The target is an Rrf2 family transcriptional regulator from Synergistota.

Target sequence: MAKVAGFSEATYIGLHAMVLIAQKNGERISIRDMAEAMCVSEAHLAKVVMRLAHTGLISTTRGPGGGAVLAKKPKEISFLDIVEAIEGPLENSNCVFGKSKCSHNECIFGDFLVKMTKEAKEWLRSKTLDGFLKKT

Starting binder sequence: GEEEREERNRRTRREIAGKIEAVRNKFLNGEISFRELKRQFGRIYLELHYRIGANAFIDAEVELFDELLDPDISPERMVELIRRIIAVMRAQ

Co-folded model of the target and the binder:
């Protein structure tokens, strides 16, 4: 089945990691514990954590008892924030071929990809970690 | 405080850059496979991450490590990016 949105595995890992961190309610969670809970490699999770920290969504501490915590309140972190921390801005790739210029006068998809991107962003922006945690 | 932490992190970067250089040289000399290069690089990255913390990585490091740790990276690209990450880390 063809996918309408092609988010990377790193994005999926990032979303789940942010949920786990938020569920700790201010307590730190180590990369090792998250990797075990998510069944992903520690190195791959660490690189995702690095990007999440770099964009200001989480912070980490070193040493025994170290780990990740949210850097913002759960209500201030949208799913869009997390996705774009990993993928970059969604508008950067509105062409299926990744080209800024095309040999055709009009895109063969018309405005379909633009509309899909806009709707995906609106939905992702409307979902916060706080809202998700309250459902669960 | 802050200056002492930054000096410790610079020292750590120099140490880790040396480890990265050593494992790259083993690969280039035929002593380890590409799969083993990736495995050892991942362990060295984890050491750096744990020692300086995720928030200490600078923009250039974030971009380079993101691609270096891509499971689909080619041997040629990885060797090129290793050269770049070593240079960035040593310039700190």
């Amino acid at each position: 089945m063809a996918k309408v949105a092609g988010f990377s595995e790193a994005t999926y890992i990032g979303l789940h990691a942010m949920v786990l961190i938020a569920q700790k309610n201010g307590e730190r969670i180590s990369i090792r514990d998250m990797a075990e809970a998510m069944c992903v490699s520690e190195a791959h999770l660490a690189k995702v954590v690095m990007r999440l920290a770099h964009t200001g969504l989480i912070s980490t501490t070193r040493g025994p008892g170290g780990g990740a915590v949210l850097a913002k309140k759960p209500k201030e972190i949208s799913f869009l924030d997390i996705v774009e921390a990993i993928e970059g801005p969604l508008e950067n790739s509105n062409c299926v071929f990744g080209k800024s210029k095309c040999s055709h006068n009009e895109c063969i998809f018309g405005d379909f990809l633009v509309k899909m991107t806009k709707e995906a962003k609106e939905w992702l922006r409307s979902k916060t970690l706080d809202g998700f945690l309250k459902k669960t | 405080g802050e200056e002492e932490r930054e000096e410790r992190n610079r020292r750590t970067r120099r140490e880790i850059a040396g480890k990265i250089e050593a494992v790259r040289n083993k690969f280039l000399n035929g002593e380890i496979s590409f799969r083993e290069l990736k495995r050892q690089f991942g362990r060295i990255y984890l050491e750096l991450h744990y020692r300086i913390g995720a928030n200490a990585f600078i923009d250039a490091e974030v971009e380079l490590f993101d691609e270096l740790l891509d499971p689909d990276i080619s041997p040629e690209r990885m060797v090129e990016l290793i050269r770049r990450i070593i240079a960035v880390m040593r310039a700190q």

All structures and binding effects described here are predicted by computation, and none has been measured.

## Step 1: Binder Tyr50 and Phe65

Tryptophan in place of both Tyr50 and Phe65 is predicted to be severely damaging. In the starting design, our first template, Tyr50 on helix 2 rests against target Ile31 and hydrogen-bonds to target Glu42, while Phe65 on helix 3 touches target Met50. The variant cannot be placed reliably on the target. The larger rings may not fit, but neither edit can be blamed individually, and both are dropped.

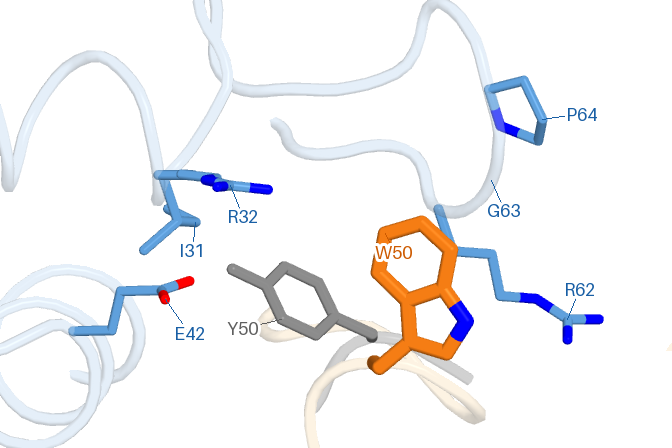
Tryptophan in place of binder Tyr50 near target Ile31, Glu42 and Gly63, with the old side chain gray, the new one orange and target residues blue. In every panel, a dashed line is a polar contact in that particular model; the text follows the consensus of the predictions, so the two can differ.

## Step 2: Binder Tyr45

Phenylalanine in place of Tyr45, on helix 2, gives a better predicted binder. The ring keeps its contacts with target Ala46, Lys47 and Met50, although the hydrogen bond to the Ala46 backbone disappears. That bond may not have repaid the cost of stripping water from the hydroxyl in a largely nonpolar patch. This variant becomes the template.

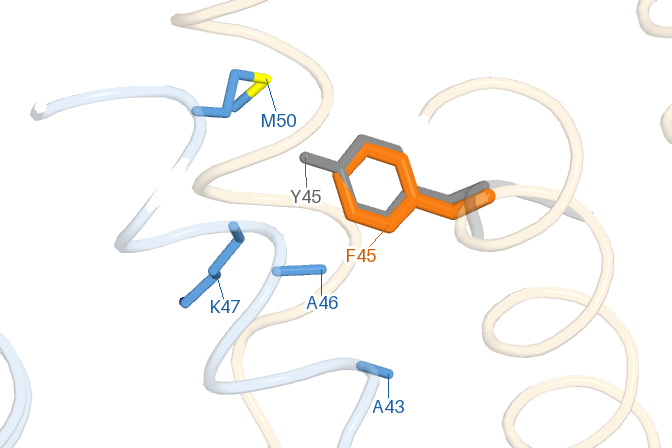
Phenylalanine in place of binder Tyr45, with target Ala46, Lys47 and Met50.

## Step 3: Binder Leu46

With arginine in place of Leu46, predicted binding is sharply reduced. The helix 2 leucine lies against target Glu42 and Ala43, whereas the variant has no dependable bound arrangement. A nearby glutamate does not guarantee a salt bridge, and this spot probably suits a compact nonpolar side chain. Leu46 stays.

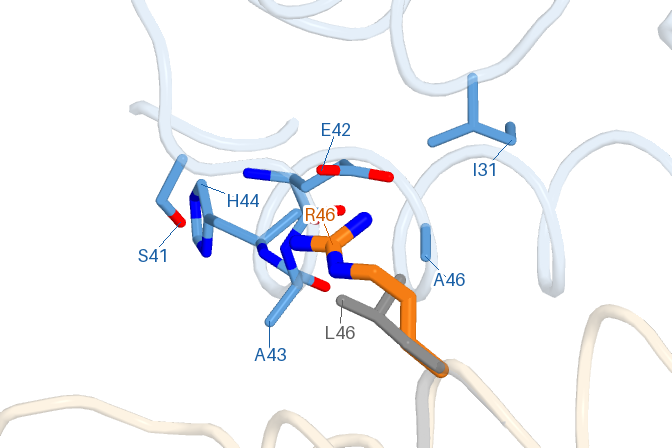
Arginine in place of binder Leu46, overlaid on the template's pose near target Glu42 and Ala43.

## Step 4: Binder Asn55

Isoleucine in place of Asn55 is expected to make a much weaker binder. From the loop between helices 2 and 3, the asparagine hydrogen-bonds to the backbone of target Ala53 and Thr60 and touches target Ser59. Isoleucine has no polar group for those bonds and only grazes the target. Binder Ala54 also loses its bond to Thr60, suggesting that the asparagine steadies the loop. The edit is discarded.

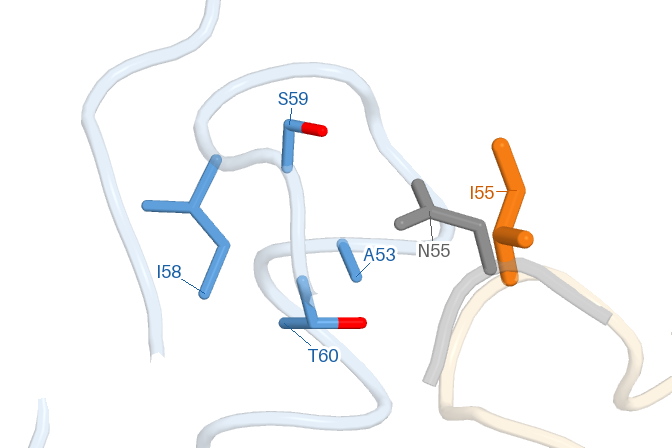
Isoleucine in place of binder Asn55, with target Ala53, Ser59 and Thr60.

## Step 5: Binder Asp59

Serine in place of Asp59, on helix 3, is predicted to be tolerated. Both side chains hydrogen-bond to target His54, so a small polar group seems sufficient without a negative charge. With no clear gain, the template keeps aspartate.

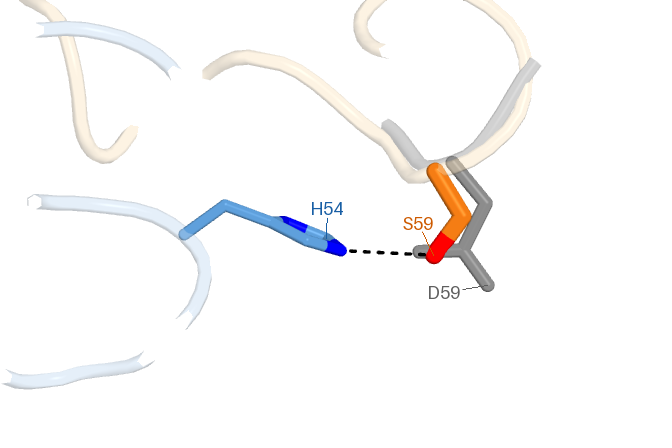
Serine in place of binder Asp59, beside target His54.

## Step 6: Binder Gly53

Glutamine in place of Gly53 yields a far poorer predicted binder. This loop glycine makes only glancing contact with the target. Glutamine reaches target Thr60, but binder Ala54 loses contact with target Val49, and binder Asn55 loses its bond to target Ala53. Glycine may permit a backbone shape that its neighbors need, and it remains.

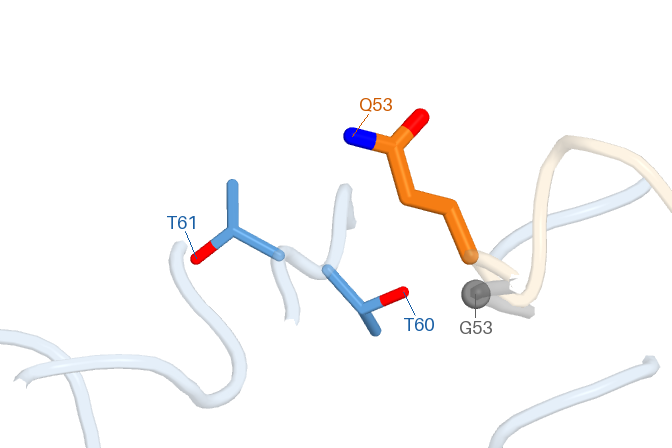
Glutamine in place of binder Gly53, near target Thr60 and Thr61.

## Step 7: Binder Asn55

Arginine in place of Asn55 is predicted to be highly damaging. The template's bonds to target Ala53 and Thr60 give way to a complex that cannot be modelled with confidence. Arginine can donate hydrogen bonds, so this result and the isoleucine one suggest that both polarity and short reach matter here. Asparagine is retained.

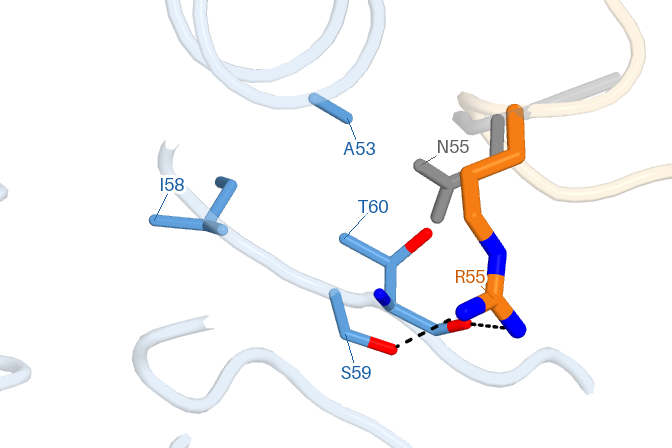
Arginine in place of binder Asn55, with target Ala53, Ile58, Ser59 and Thr60.

## Step 8: Binder Asp59

Leucine in place of Asp59 greatly reduces predicted binding and is set aside. It touches target His54 but cannot hydrogen-bond to it. Since serine keeps that bond and is tolerated, the histidine appears to need a polar partner here.

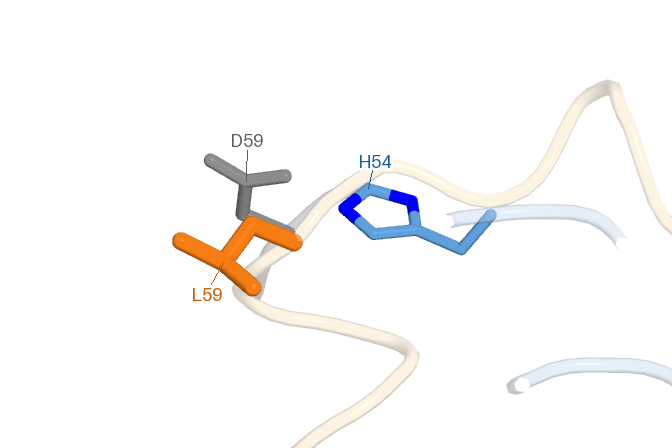
Leucine in place of binder Asp59, beside target His54.

## Step 9: Binder Phe57

With methionine in place of the loop residue Phe57, the design is expected to be a weaker binder. Either side chain touches target Met50. However, binder His49 loses its hydrogen bond and packing with target Ala46, and binder Ala54 shifts from target Val49 to Met50. A rigid ring may organize these neighbors better than a flexible chain, and Phe57 stays.

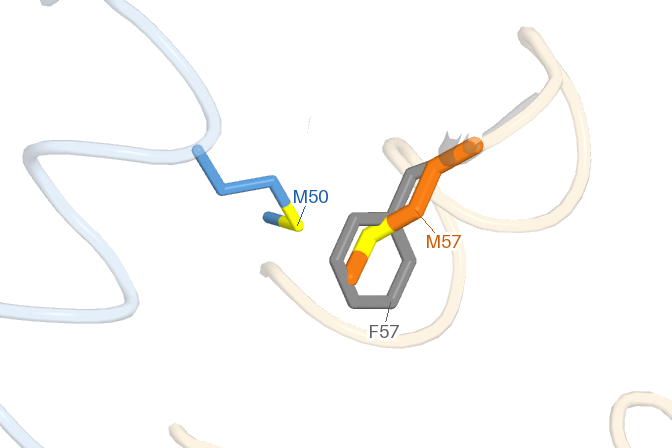
Methionine in place of binder Phe57, against target Met50.

## Step 10: Binder Phe57

Tyrosine in place of Phe57 also makes a poorer predicted binder and is not kept. Contact with target Met50 survives, but the hydroxyl finds no partner on the target, and binder His49 again loses its bond to target Ala46. The position seems to prefer a ring that is entirely nonpolar.

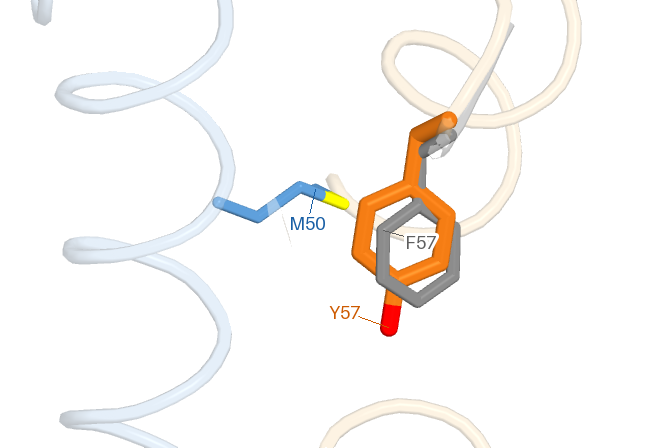
Tyrosine in place of binder Phe57, against target Met50.

## Step 11: Binder Gly42 and His49

Aspartate in place of Gly42, together with phenylalanine in place of His49, is predicted to be advantageous. Both sit on helix 2. Asp42 rests on target Ala43, which glycine hardly reached. Phe49 gives up the histidine's bond to the backbone of target Ala46, keeps its packing with Ala46 and Ile31, and adds target Val49. Fuller coverage of this nonpolar surface may explain the gain, though the credit cannot be divided. Both edits enter the template.

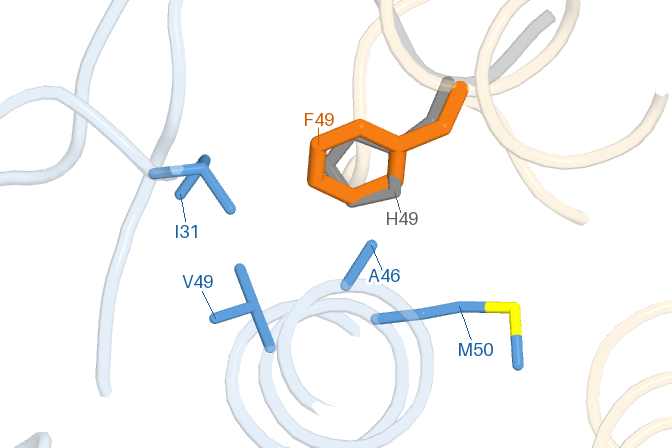
Phenylalanine in place of binder His49, among target Ile31, Ala46, Val49 and Met50.

## Step 12: Binder Ala60

Glutamate in place of Ala60 leaves predicted binding essentially unchanged. Neither residue makes lasting contact with the target from this helix 3 position, which probably explains the indifference. The template keeps alanine.

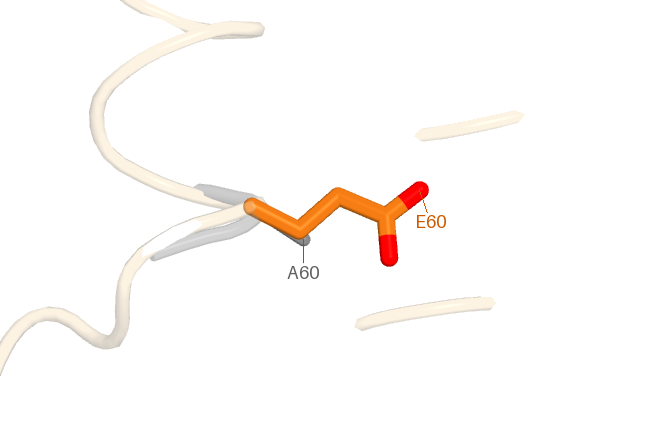
Glutamate in place of binder Ala60, with no target residue close enough to draw.

## Step 13: Binder Ala54

Leucine in place of Ala54 is expected to weaken binding severely. The loop alanine touches target Val49 and Thr60, and its backbone hydrogen-bonds to Thr60. Leucine adds contacts with target Met50 and Ala53, but that bond disappears, as does the one from binder Asn55 to the backbone of target Ile58. The extra bulk probably pushes the loop off the target's strand, so more contact need not mean a better fit. Ala54 remains.

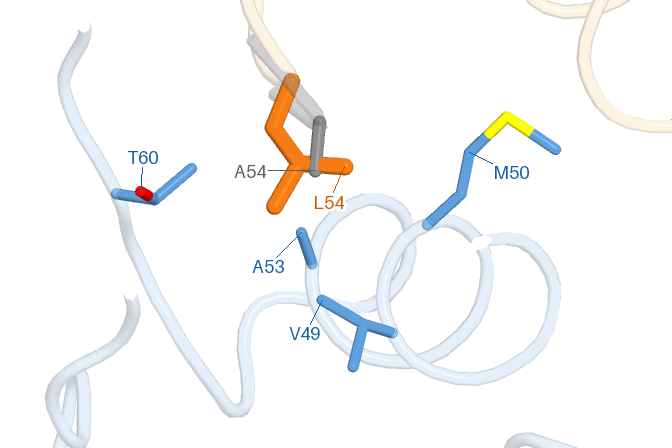
Leucine in place of binder Ala54, among target Val49, Met50, Ala53 and Thr60.

## Step 14: Binder Ala54

Glycine in place of Ala54 is predicted to be tolerated, though it is not adopted. The methyl group's packing is lost, while the backbone bond to target Thr60 holds. Taken with the leucine result, this suggests that staying small enough to form that bond matters most.

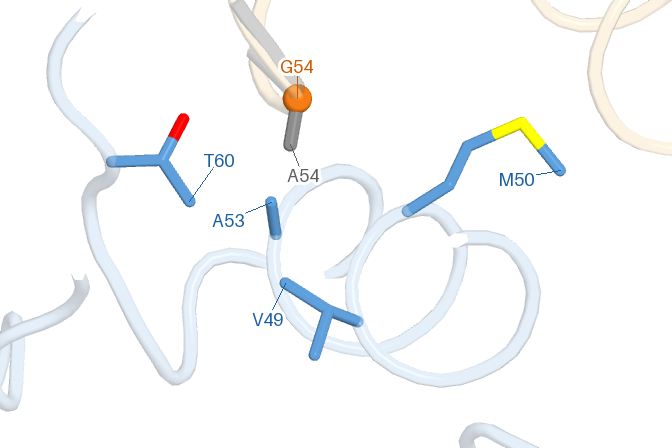
Glycine in place of binder Ala54, near target Val49 and Thr60.

## Step 15: Binder Asp42 and Asp66

With glutamate in place of Asp42 and asparagine in place of Asp66, predicted binding is about the same. Glu42 still touches target Ala43. On helix 3, Asn66 gives up the aspartate's salt bridge and backbone hydrogen bond with target Lys47, but hydrogen-bonds to target Arg51. The salt bridge appears replaceable, at least in this pairing. Neither edit is kept.

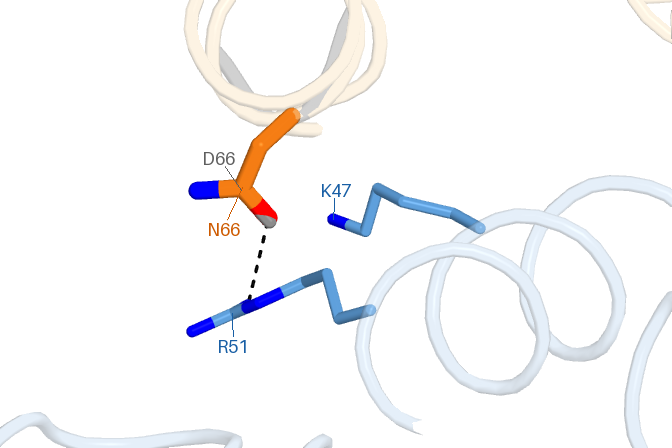
Asparagine in place of binder Asp66, with target Lys47 and Arg51.

## Step 16: Binder Asp66

Glutamate in place of Asp66 is predicted to be neutral. The longer side chain still touches target Lys47 but moves its salt bridge to target Arg51. These two basic residues seem to be comparable partners, and the template keeps Asp66.

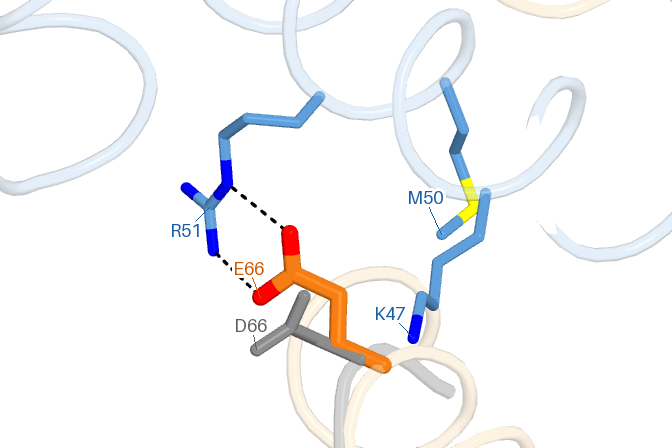
Glutamate in place of binder Asp66, near target Lys47, Met50 and Arg51.

## Step 17: Binder Arg51

Glutamate in place of Arg51, on helix 2, leaves predicted binding much as it was. The arginine's backbone hydrogen bond with target Arg62 gives way to a faint contact, and no salt bridge forms. That bond may contribute little, and the edit is not carried forward.

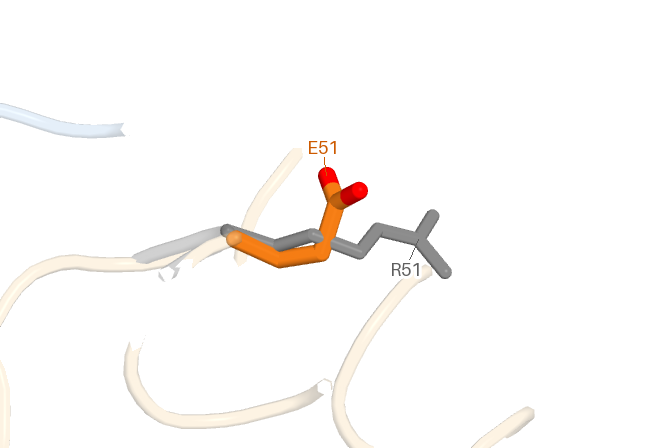
Glutamate in place of binder Arg51, with no target residue near enough to show.

## Step 18: Binder Asp42 and Leu69

Glutamate in place of Asp42 and tryptophan in place of Leu69 together give a poorer predicted binder. Glu42 keeps the contact with target Ala43. On helix 3, Trp69 touches target Lys47 as leucine did and also reaches Ala43, while binder Asp66 loses its backbone bond with Lys47. Crowding by tryptophan is the likelier cause, since Glu42 appeared in a tolerated pair earlier, but neither edit is tested alone. Both are dropped.

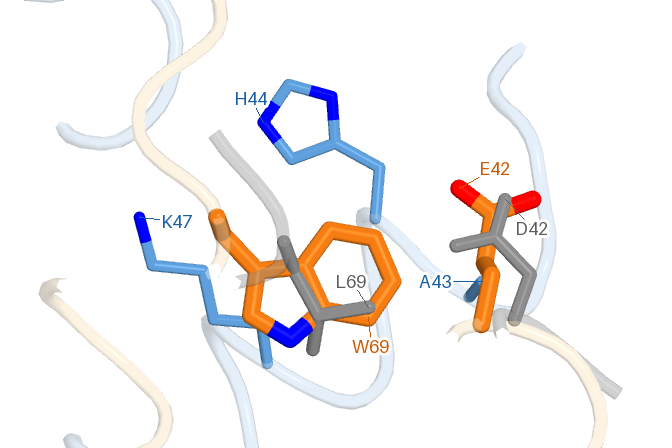
Tryptophan in place of binder Leu69 and glutamate in place of binder Asp42, near target Ala43, His44 and Lys47.

## Step 19: Binder Phe49 and Asp66

Asparagine in place of Phe49, combined with glutamate in place of Asp66, reduces predicted binding. Glu66 again pairs with target Arg51. Asn49 only brushes target Ile31 and Ala46 and misses Val49, while binder Tyr50 loses its contacts with target Ile31 and Glu42. Because Glu66 alone is tolerated, losing the ring at position 49 is the probable cause. The template stands.

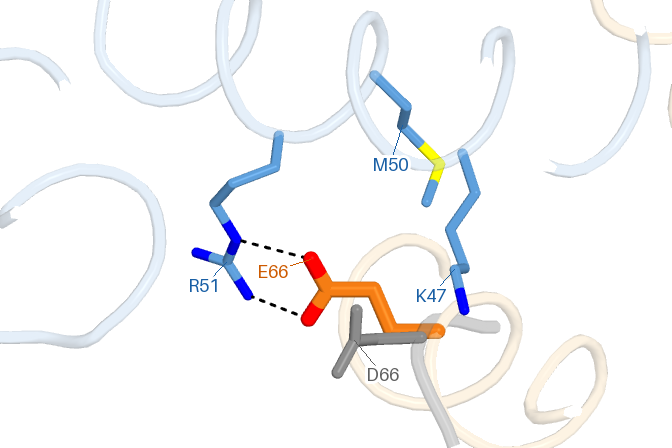
Glutamate in place of binder Asp66, with target Lys47, Met50 and Arg51.

## The final design

The best design is the template from step 11, with aspartate in place of Gly42, phenylalanine in place of Tyr45 and phenylalanine in place of His49. Its interface is modelled with confidence, and it is expected to be a much stronger binder than the starting design.

Final binder sequence: GEEEREERNRRTRREIAGKIEAVRNKFLNGEISFRELKRQFDRIFLELFYRIGANAFIDAEVELFDELLDPDISPERMVELIRRIIAVMRAQ

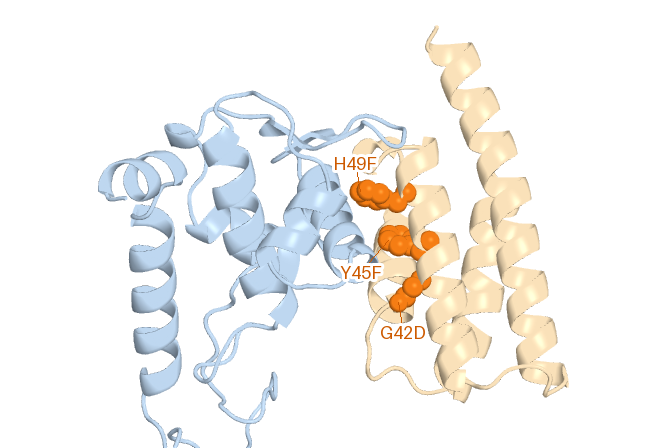
The whole final complex, with the target pale blue, the binder pale orange and the side chains that differ from the start as orange spheres.

## What this target wants

The predictions favor nonpolar rings over the target surface formed by Ile31, Ala46, Val49 and Met50, with phenylalanine at binder positions 45, 49 and 57. Tyrosine at 45 or 57 and methionine at 57 fare worse, as does the variant with asparagine at 49. Binder Leu46, Tyr50, Val62, Phe65 and Leu69 complete the packing. Arginine at 46 is strongly disfavored, and both variants that add tryptophan to this group are poorer predicted binders.

Along the target strand from Ile58 to Thr60, the predictions favor a compact binder loop, with glycine at 53, alanine or glycine at 54 and asparagine at 55. Bulkier residues here are best avoided, even when they add contacts, probably because they disturb hydrogen bonds to the target's backbone.

Target His54 is best met by a small hydrogen-bonding residue at binder position 59, such as aspartate or serine, and not by leucine. Binder position 66, facing target Lys47 and Arg51, accepts aspartate, glutamate and, in the pairing tried, asparagine. Aspartate at binder position 42 adds contact with target Ala43, though its separate contribution is unknown, and positions 51 and 60 accept glutamate with little predicted effect.